Target, the flagellar export chaperone FliS from Cellvibrionaceae: MSIAVTQAAVTMEDAGEELTPHQVIQLLLDGALERLDQAALQLRCGREQEAGKLMGKAIGIINGLRESLDFDRGGEMAVKLDTLYGYLIRRLSEAEVDTGEFVLAESCKMLGELKAGWDDMAA

Starting nanobody, numbered sequentially along the chain: EVQLLESGGGLVQPGGSLRLSCAASGRTSGEAAMGWFRQAPGKGREFVATIGWYRSTTYYGDSVKGRFTISRDNSKNTAYLQMNSLRAEDTAVYYCAAIVFPESGVVSGNINAYWGQGTQVTVSS

All structures and binding outcomes here were predicted computationally, and none was measured.

## Mutant 1

W53H+G109A was predicted to bind about as well as the starting template, which was retained. In CDR2, H53 kept the backbone hydrogen bond to target E34 but lost tryptophan's packing against E34, R35, Q38 and L54. A109 in CDR3 only grazed the target. The large ring at 53 therefore seemed dispensable.

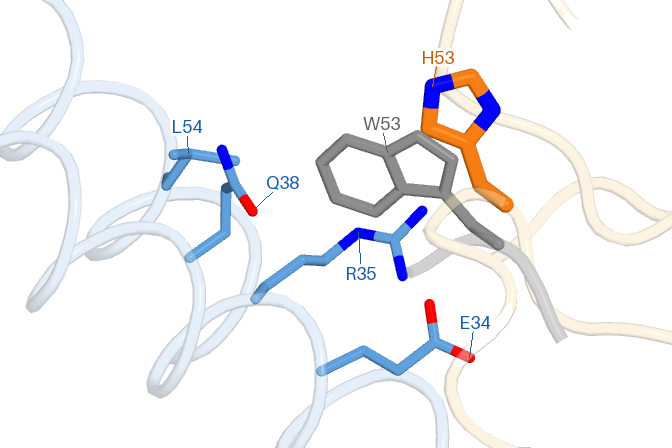
W53H beside target E34, R35, Q38 and L54, with the old side chain gray, the new one orange and target residues blue. Throughout, dashed lines are the polar contacts of just the one model drawn; the description keeps to bonds found in a majority of the models.

## Mutant 2

A33P+V107S+N110L was favorable for predicted binding and became the template. Neither 33 in CDR1 nor 107 in CDR3 made steady target contact before or after, and L110, like the asparagine, only brushed target D14. Binder V100 gained packing against target M12, but the contacts did little to explain the improvement.

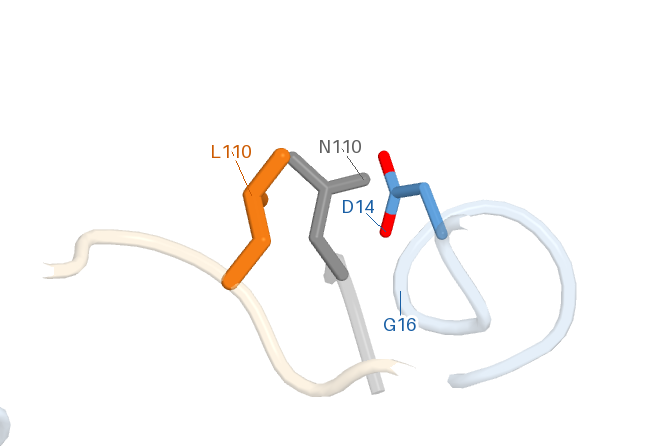
N110L with target D14 and G16.

## Mutant 3

With G52S+W53S introduced, predicted affinity held steady, and the template stayed. S52 added a hydrogen bond to target D30, while the small S53 retained only packing against E34. Binder Y54 gained packing but lost its backbone hydrogen bond, and binder E31 lost its bonds to target R35 and K57. Gains and losses may have cancelled.

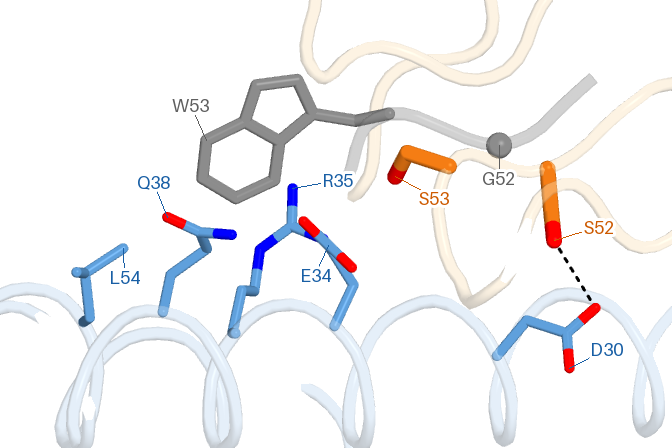
G52S and W53S with target D30, E34, R35, Q38 and L54.

## Mutant 4

Y59D+N112W+Y114F appeared to impair modelled binding severely and was discarded. In the template, Y59 in CDR2 had packed against target Q26 and hydrogen-bonded to K115, while N112 and Y114 in CDR3 lay against target M12. The mutant could not be placed reliably, so its contacts were unknown. Aspartate near target D30 and D119 might have been repelled, but either other mutation could have contributed.

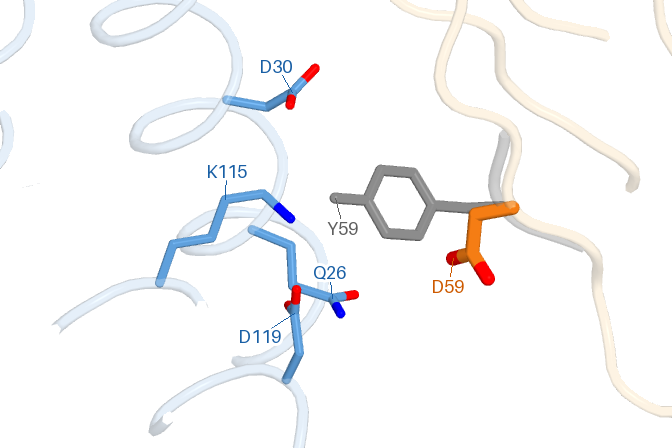
Y59D, laid onto the template's pose, with target Q26, D30, K115 and D119.

## Mutant 5

Y59N+L110I was expected to bind less tightly than the template and was dropped. The shorter N59 scarcely reached target Q26 and lost the hydrogen bond to K115. I110 gained packing against target L28 and S68, which made the loss of tyrosine's reach the likelier cause.

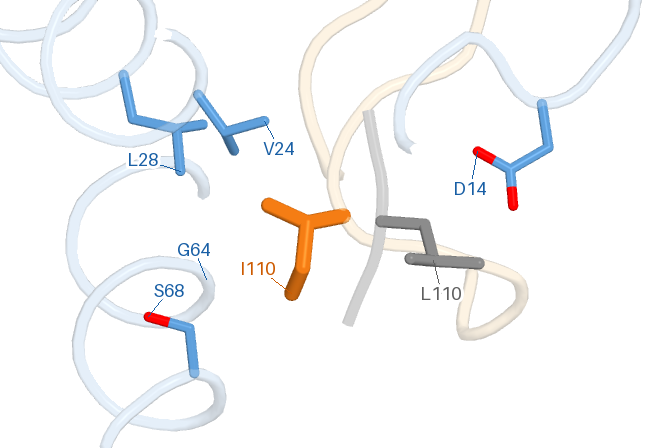
L110I with target D14, V24, L28, G64 and S68.

## Mutant 6

S108N+I111Y, both in CDR3, was unfavorable for predicted binding and was set aside. I111 had packed against target V24, L27 and L28, with backbone hydrogen bonds to A15 and G16. Y111 lost those bonds and lay against V10, L19 and V24 in a shifted pose, suggesting that the ring fitted the hydrophobic patch poorly. Position 108 made only glancing contact either way.

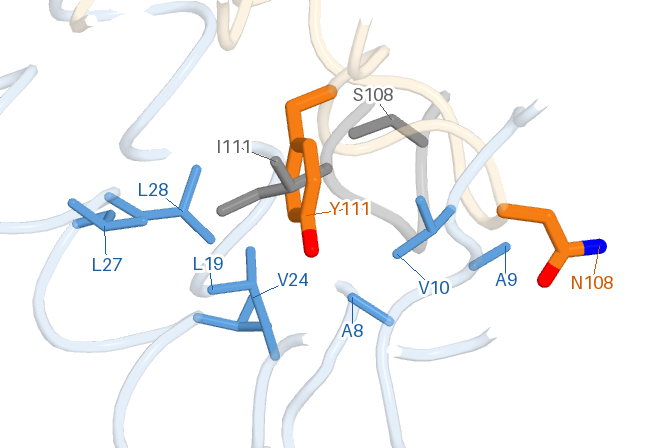
S108N and I111Y with target A9, V10, L19, V24, L27 and L28.

## Mutant 7

With Y54L+N112S introduced, computed affinity was essentially unchanged, as was the template. The leucine kept the backbone hydrogen bond to target E34 and packing against Q38, but stopped packing against E34 and D37. S112 held on to target M12 alone, and binder I111 lost its backbone bonds. Neither original side chain seemed essential.

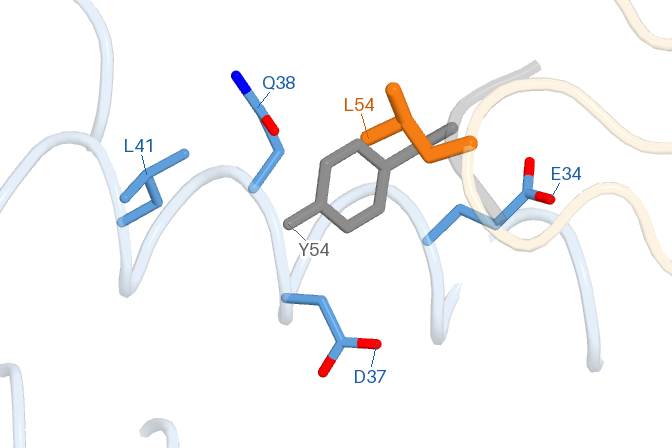
Y54L with target E34, D37, Q38 and L41.

## Mutant 8

F101Y+N112R appeared to have no effect on predicted binding and was not adopted. In CDR3, Y101 kept phenylalanine's contacts with target L28, G31, R35 and I61, losing L27, and its hydroxyl found no partner. R112 packed against target M12 and D14 without forming a salt bridge, so the added charge seemed to offer little.

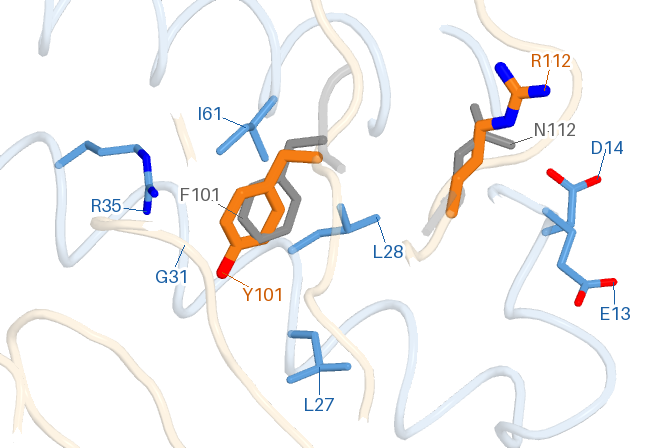
F101Y and N112R with target E13, D14, L27, L28, G31, R35 and I61.

## Mutant 9

F101L+G109N was predicted to bind more tightly than the template and replaced it. L101 packed only against target I61, far less than phenylalanine had touched, while N109 newly reached target D14. Binder P102 gained a backbone hydrogen bond to target I61, and binder Y59 gained a hydrogen bond to D119. The smaller leucine may have let CDR3 settle against the helix, though its effect was not separated from that of N109.

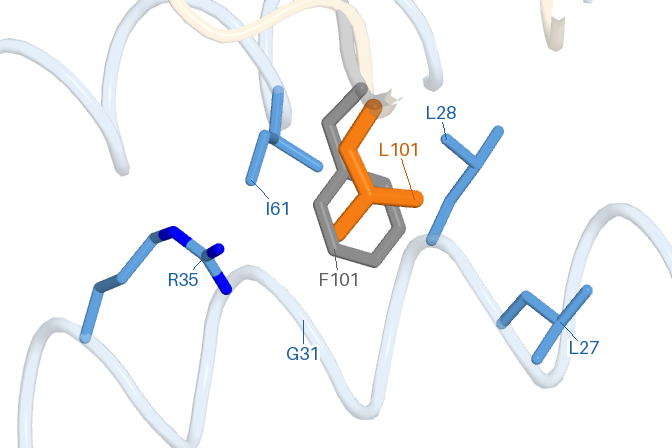
F101L with target L27, L28, G31, R35 and I61.

## Mutant 10

S56Q+A113Y was favorable for modelled binding and was carried forward as the template. Y113 in CDR3 exchanged alanine's backbone hydrogen bond to target E13 for packing against the loop residues E18 and L19, and binder W53 gained packing against target E34, Q38 and L54. Q56 in CDR2, like serine, only skimmed E34, so the ring covering the loop was the more plausible contributor.

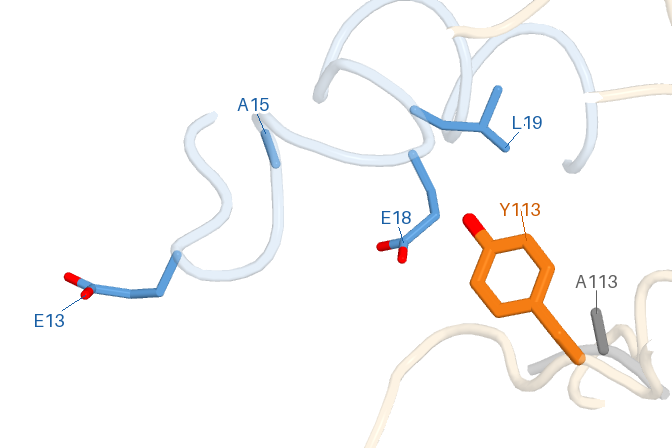
A113Y with target E13, A15, E18 and L19.

## Mutant 11

With R55P+Y113H introduced, predicted affinity fell sharply, and the template was kept. R55 in CDR2 had formed salt bridges with target D30 and D37 and a backbone hydrogen bond to E34. Proline, lacking both the charge and a backbone NH, lost them all. H113 also gave up the packing against target E18 and L19, so two separate anchors were probably weakened.

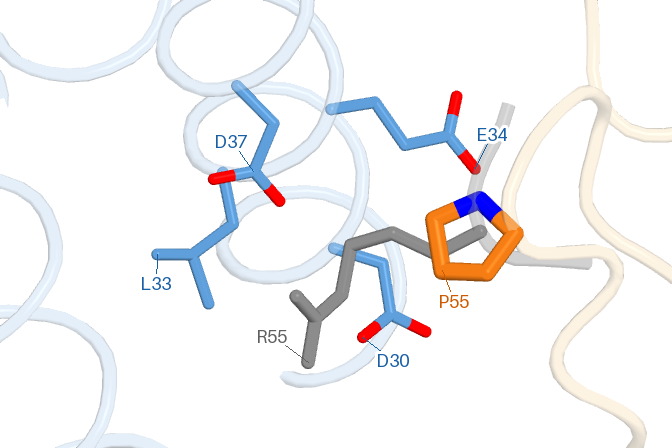
R55P with target D30, L33, E34 and D37.

## Mutant 12

T57P+Y59L appeared to impair computed binding and was discarded. P57 in CDR2 packed against target D30 and E34 but lost threonine's hydrogen bond to D30. L59 still packed against target Q26 and L27 but could not hydrogen-bond to K115 or D119. Packing alone seemed a poor substitute for the two hydroxyls.

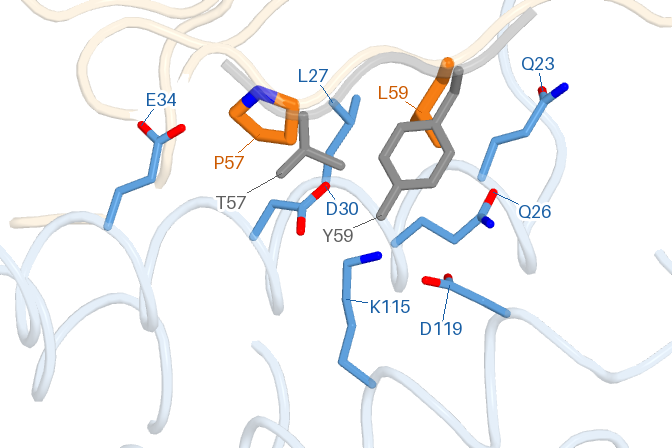
T57P and Y59L with target Q26, L27, D30, E34, K115 and D119.

## Mutant 13

T50L+L101S was expected to bind far less tightly than the template and was dropped. L50 in CDR2 packed against target L27, which threonine had only grazed, while the small, polar S101 lost leucine's packing against I61. The pose shifted, and binder W53 lost its contacts with target E34 and Q38. Crowding at 50 or an underfilled site at 101 could have been responsible.

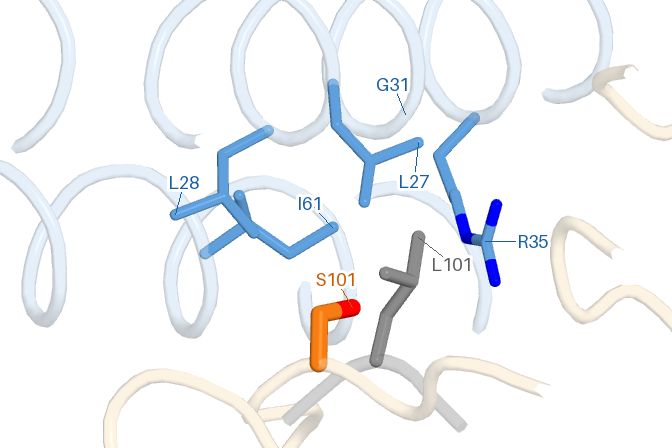
L101S with target L27, L28, G31, R35 and I61.

## Mutant 14

E31Q+G52R was neutral for predicted binding, leaving the template in place. Q31 in CDR1 kept the backbone hydrogen bond to target R35 and replaced the salt bridge to K57 with a hydrogen bond. R52 formed a salt bridge with target D30, but binder R55 lost its own, so the new arginine may simply have taken over an existing pairing.

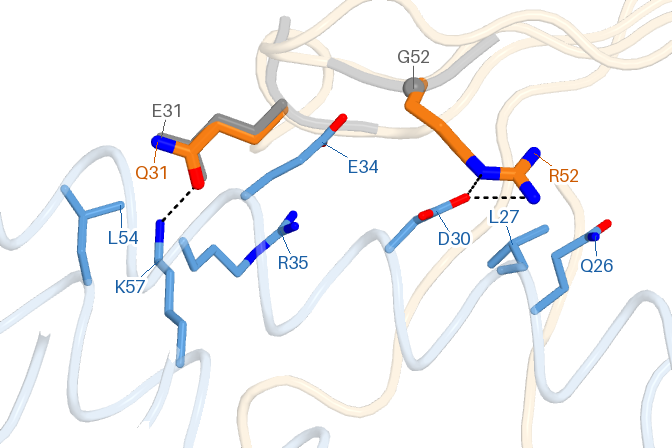
E31Q and G52R with target L27, D30, E34, R35 and K57.

## Mutant 15

With P102R+E103I introduced, modelled affinity fell, and neither mutation was kept. R102 in CDR3 reached target E67 with a salt bridge but lost proline's packing against L28 and I61 and the backbone bond to I61. I103 made no steady contact, whereas glutamate had paired with target R35 and packed against K57 and I61. The new ion pair apparently could not cover these losses.

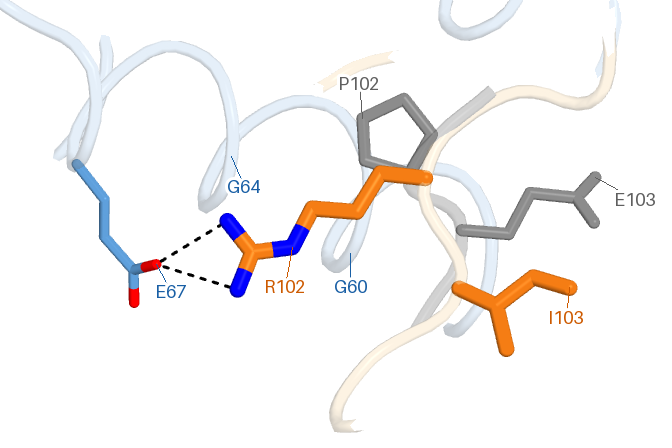
P102R and E103I with target G60, G64 and E67, the old binder laid onto the new pose.

## Mutant 16

L101F+L110G appeared to impair predicted binding greatly and was set aside. F101 recovered its broad contacts, including target L27, L28 and R35. However, L110 had by now come to pack against target V24, L28 and G64, and glycine left that hydrophobic patch uncovered. This loss, added loop flexibility and the return of the bulkier ring may all have mattered.

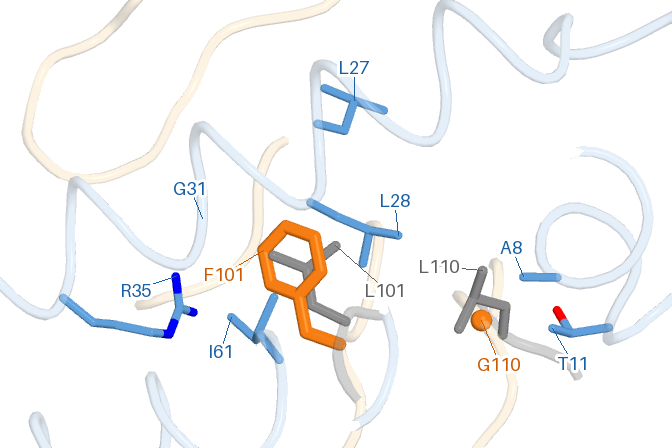
L101F and L110G with target L27, L28, G31, R35 and I61.

## Mutant 17

T50D+E103Q was predicted to bind much less tightly than the template and was discarded. Q103, though similar in size to glutamate, lost the salt bridge to target R35 and only brushed G60, pointing to a role for the charge. D50 made no more contact than threonine and put a carboxylate near the hydrophobic target L27, probably a further cost.

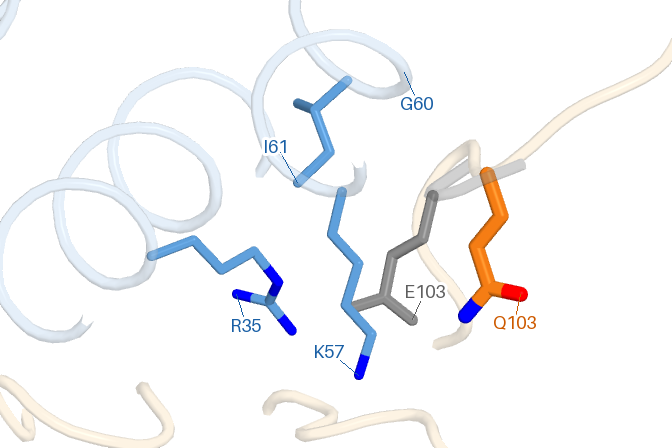
E103Q with target R35, K57, G60 and I61.

## Design and guidance

The best design was mutant 10, carrying A33P+S56Q+F101L+V107S+G109N+N110L+A113Y. It had a confidently modelled interface and was predicted to bind far better than the starting nanobody.

Its sequence: EVQLLESGGGLVQPGGSLRLSCAASGRTSGEAPMGWFRQAPGKGREFVATIGWYRQTTYYGDSVKGRFTISRDNSKNTAYLQMNSLRAEDTAVYYCAAIVLPESGVSSNLINYYWGQGTQVTVSS

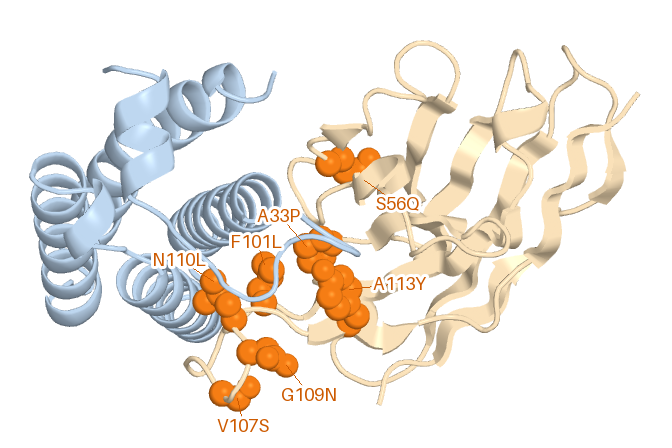
The final complex, with the target pale blue, the binder pale orange and side chains that differ from the start as orange spheres.

The predictions favored aliphatic CDR3 side chains on the target's hydrophobic patch of V24, L28 and I61: L101, P102, L110 and I111. The target's E18–L19 loop suited aromatic cover from binder Y113, alongside framework F37, F47 and W115.

Around that core, they favored matched polar groups. Binder R55 paired with the acidic target D30 and D37, and binder E103 with target R35. The hydroxyl of binder T57 bonded to target D30, while binder Y59 reached target K115 and D119. Binder positions 31, 52, 53, 54 and 112 each tolerated some substitution.

Mutations always came in groups, so individual preferences remained inferences. With that caution, the predictions argued against replacing Y59, removing the charge at 55 or 103, putting serine at 101, glycine at 110 or tyrosine at 111, and placing leucine or aspartate at 50. They also gave no reason to add bulk or charge that merely displaced an existing contact.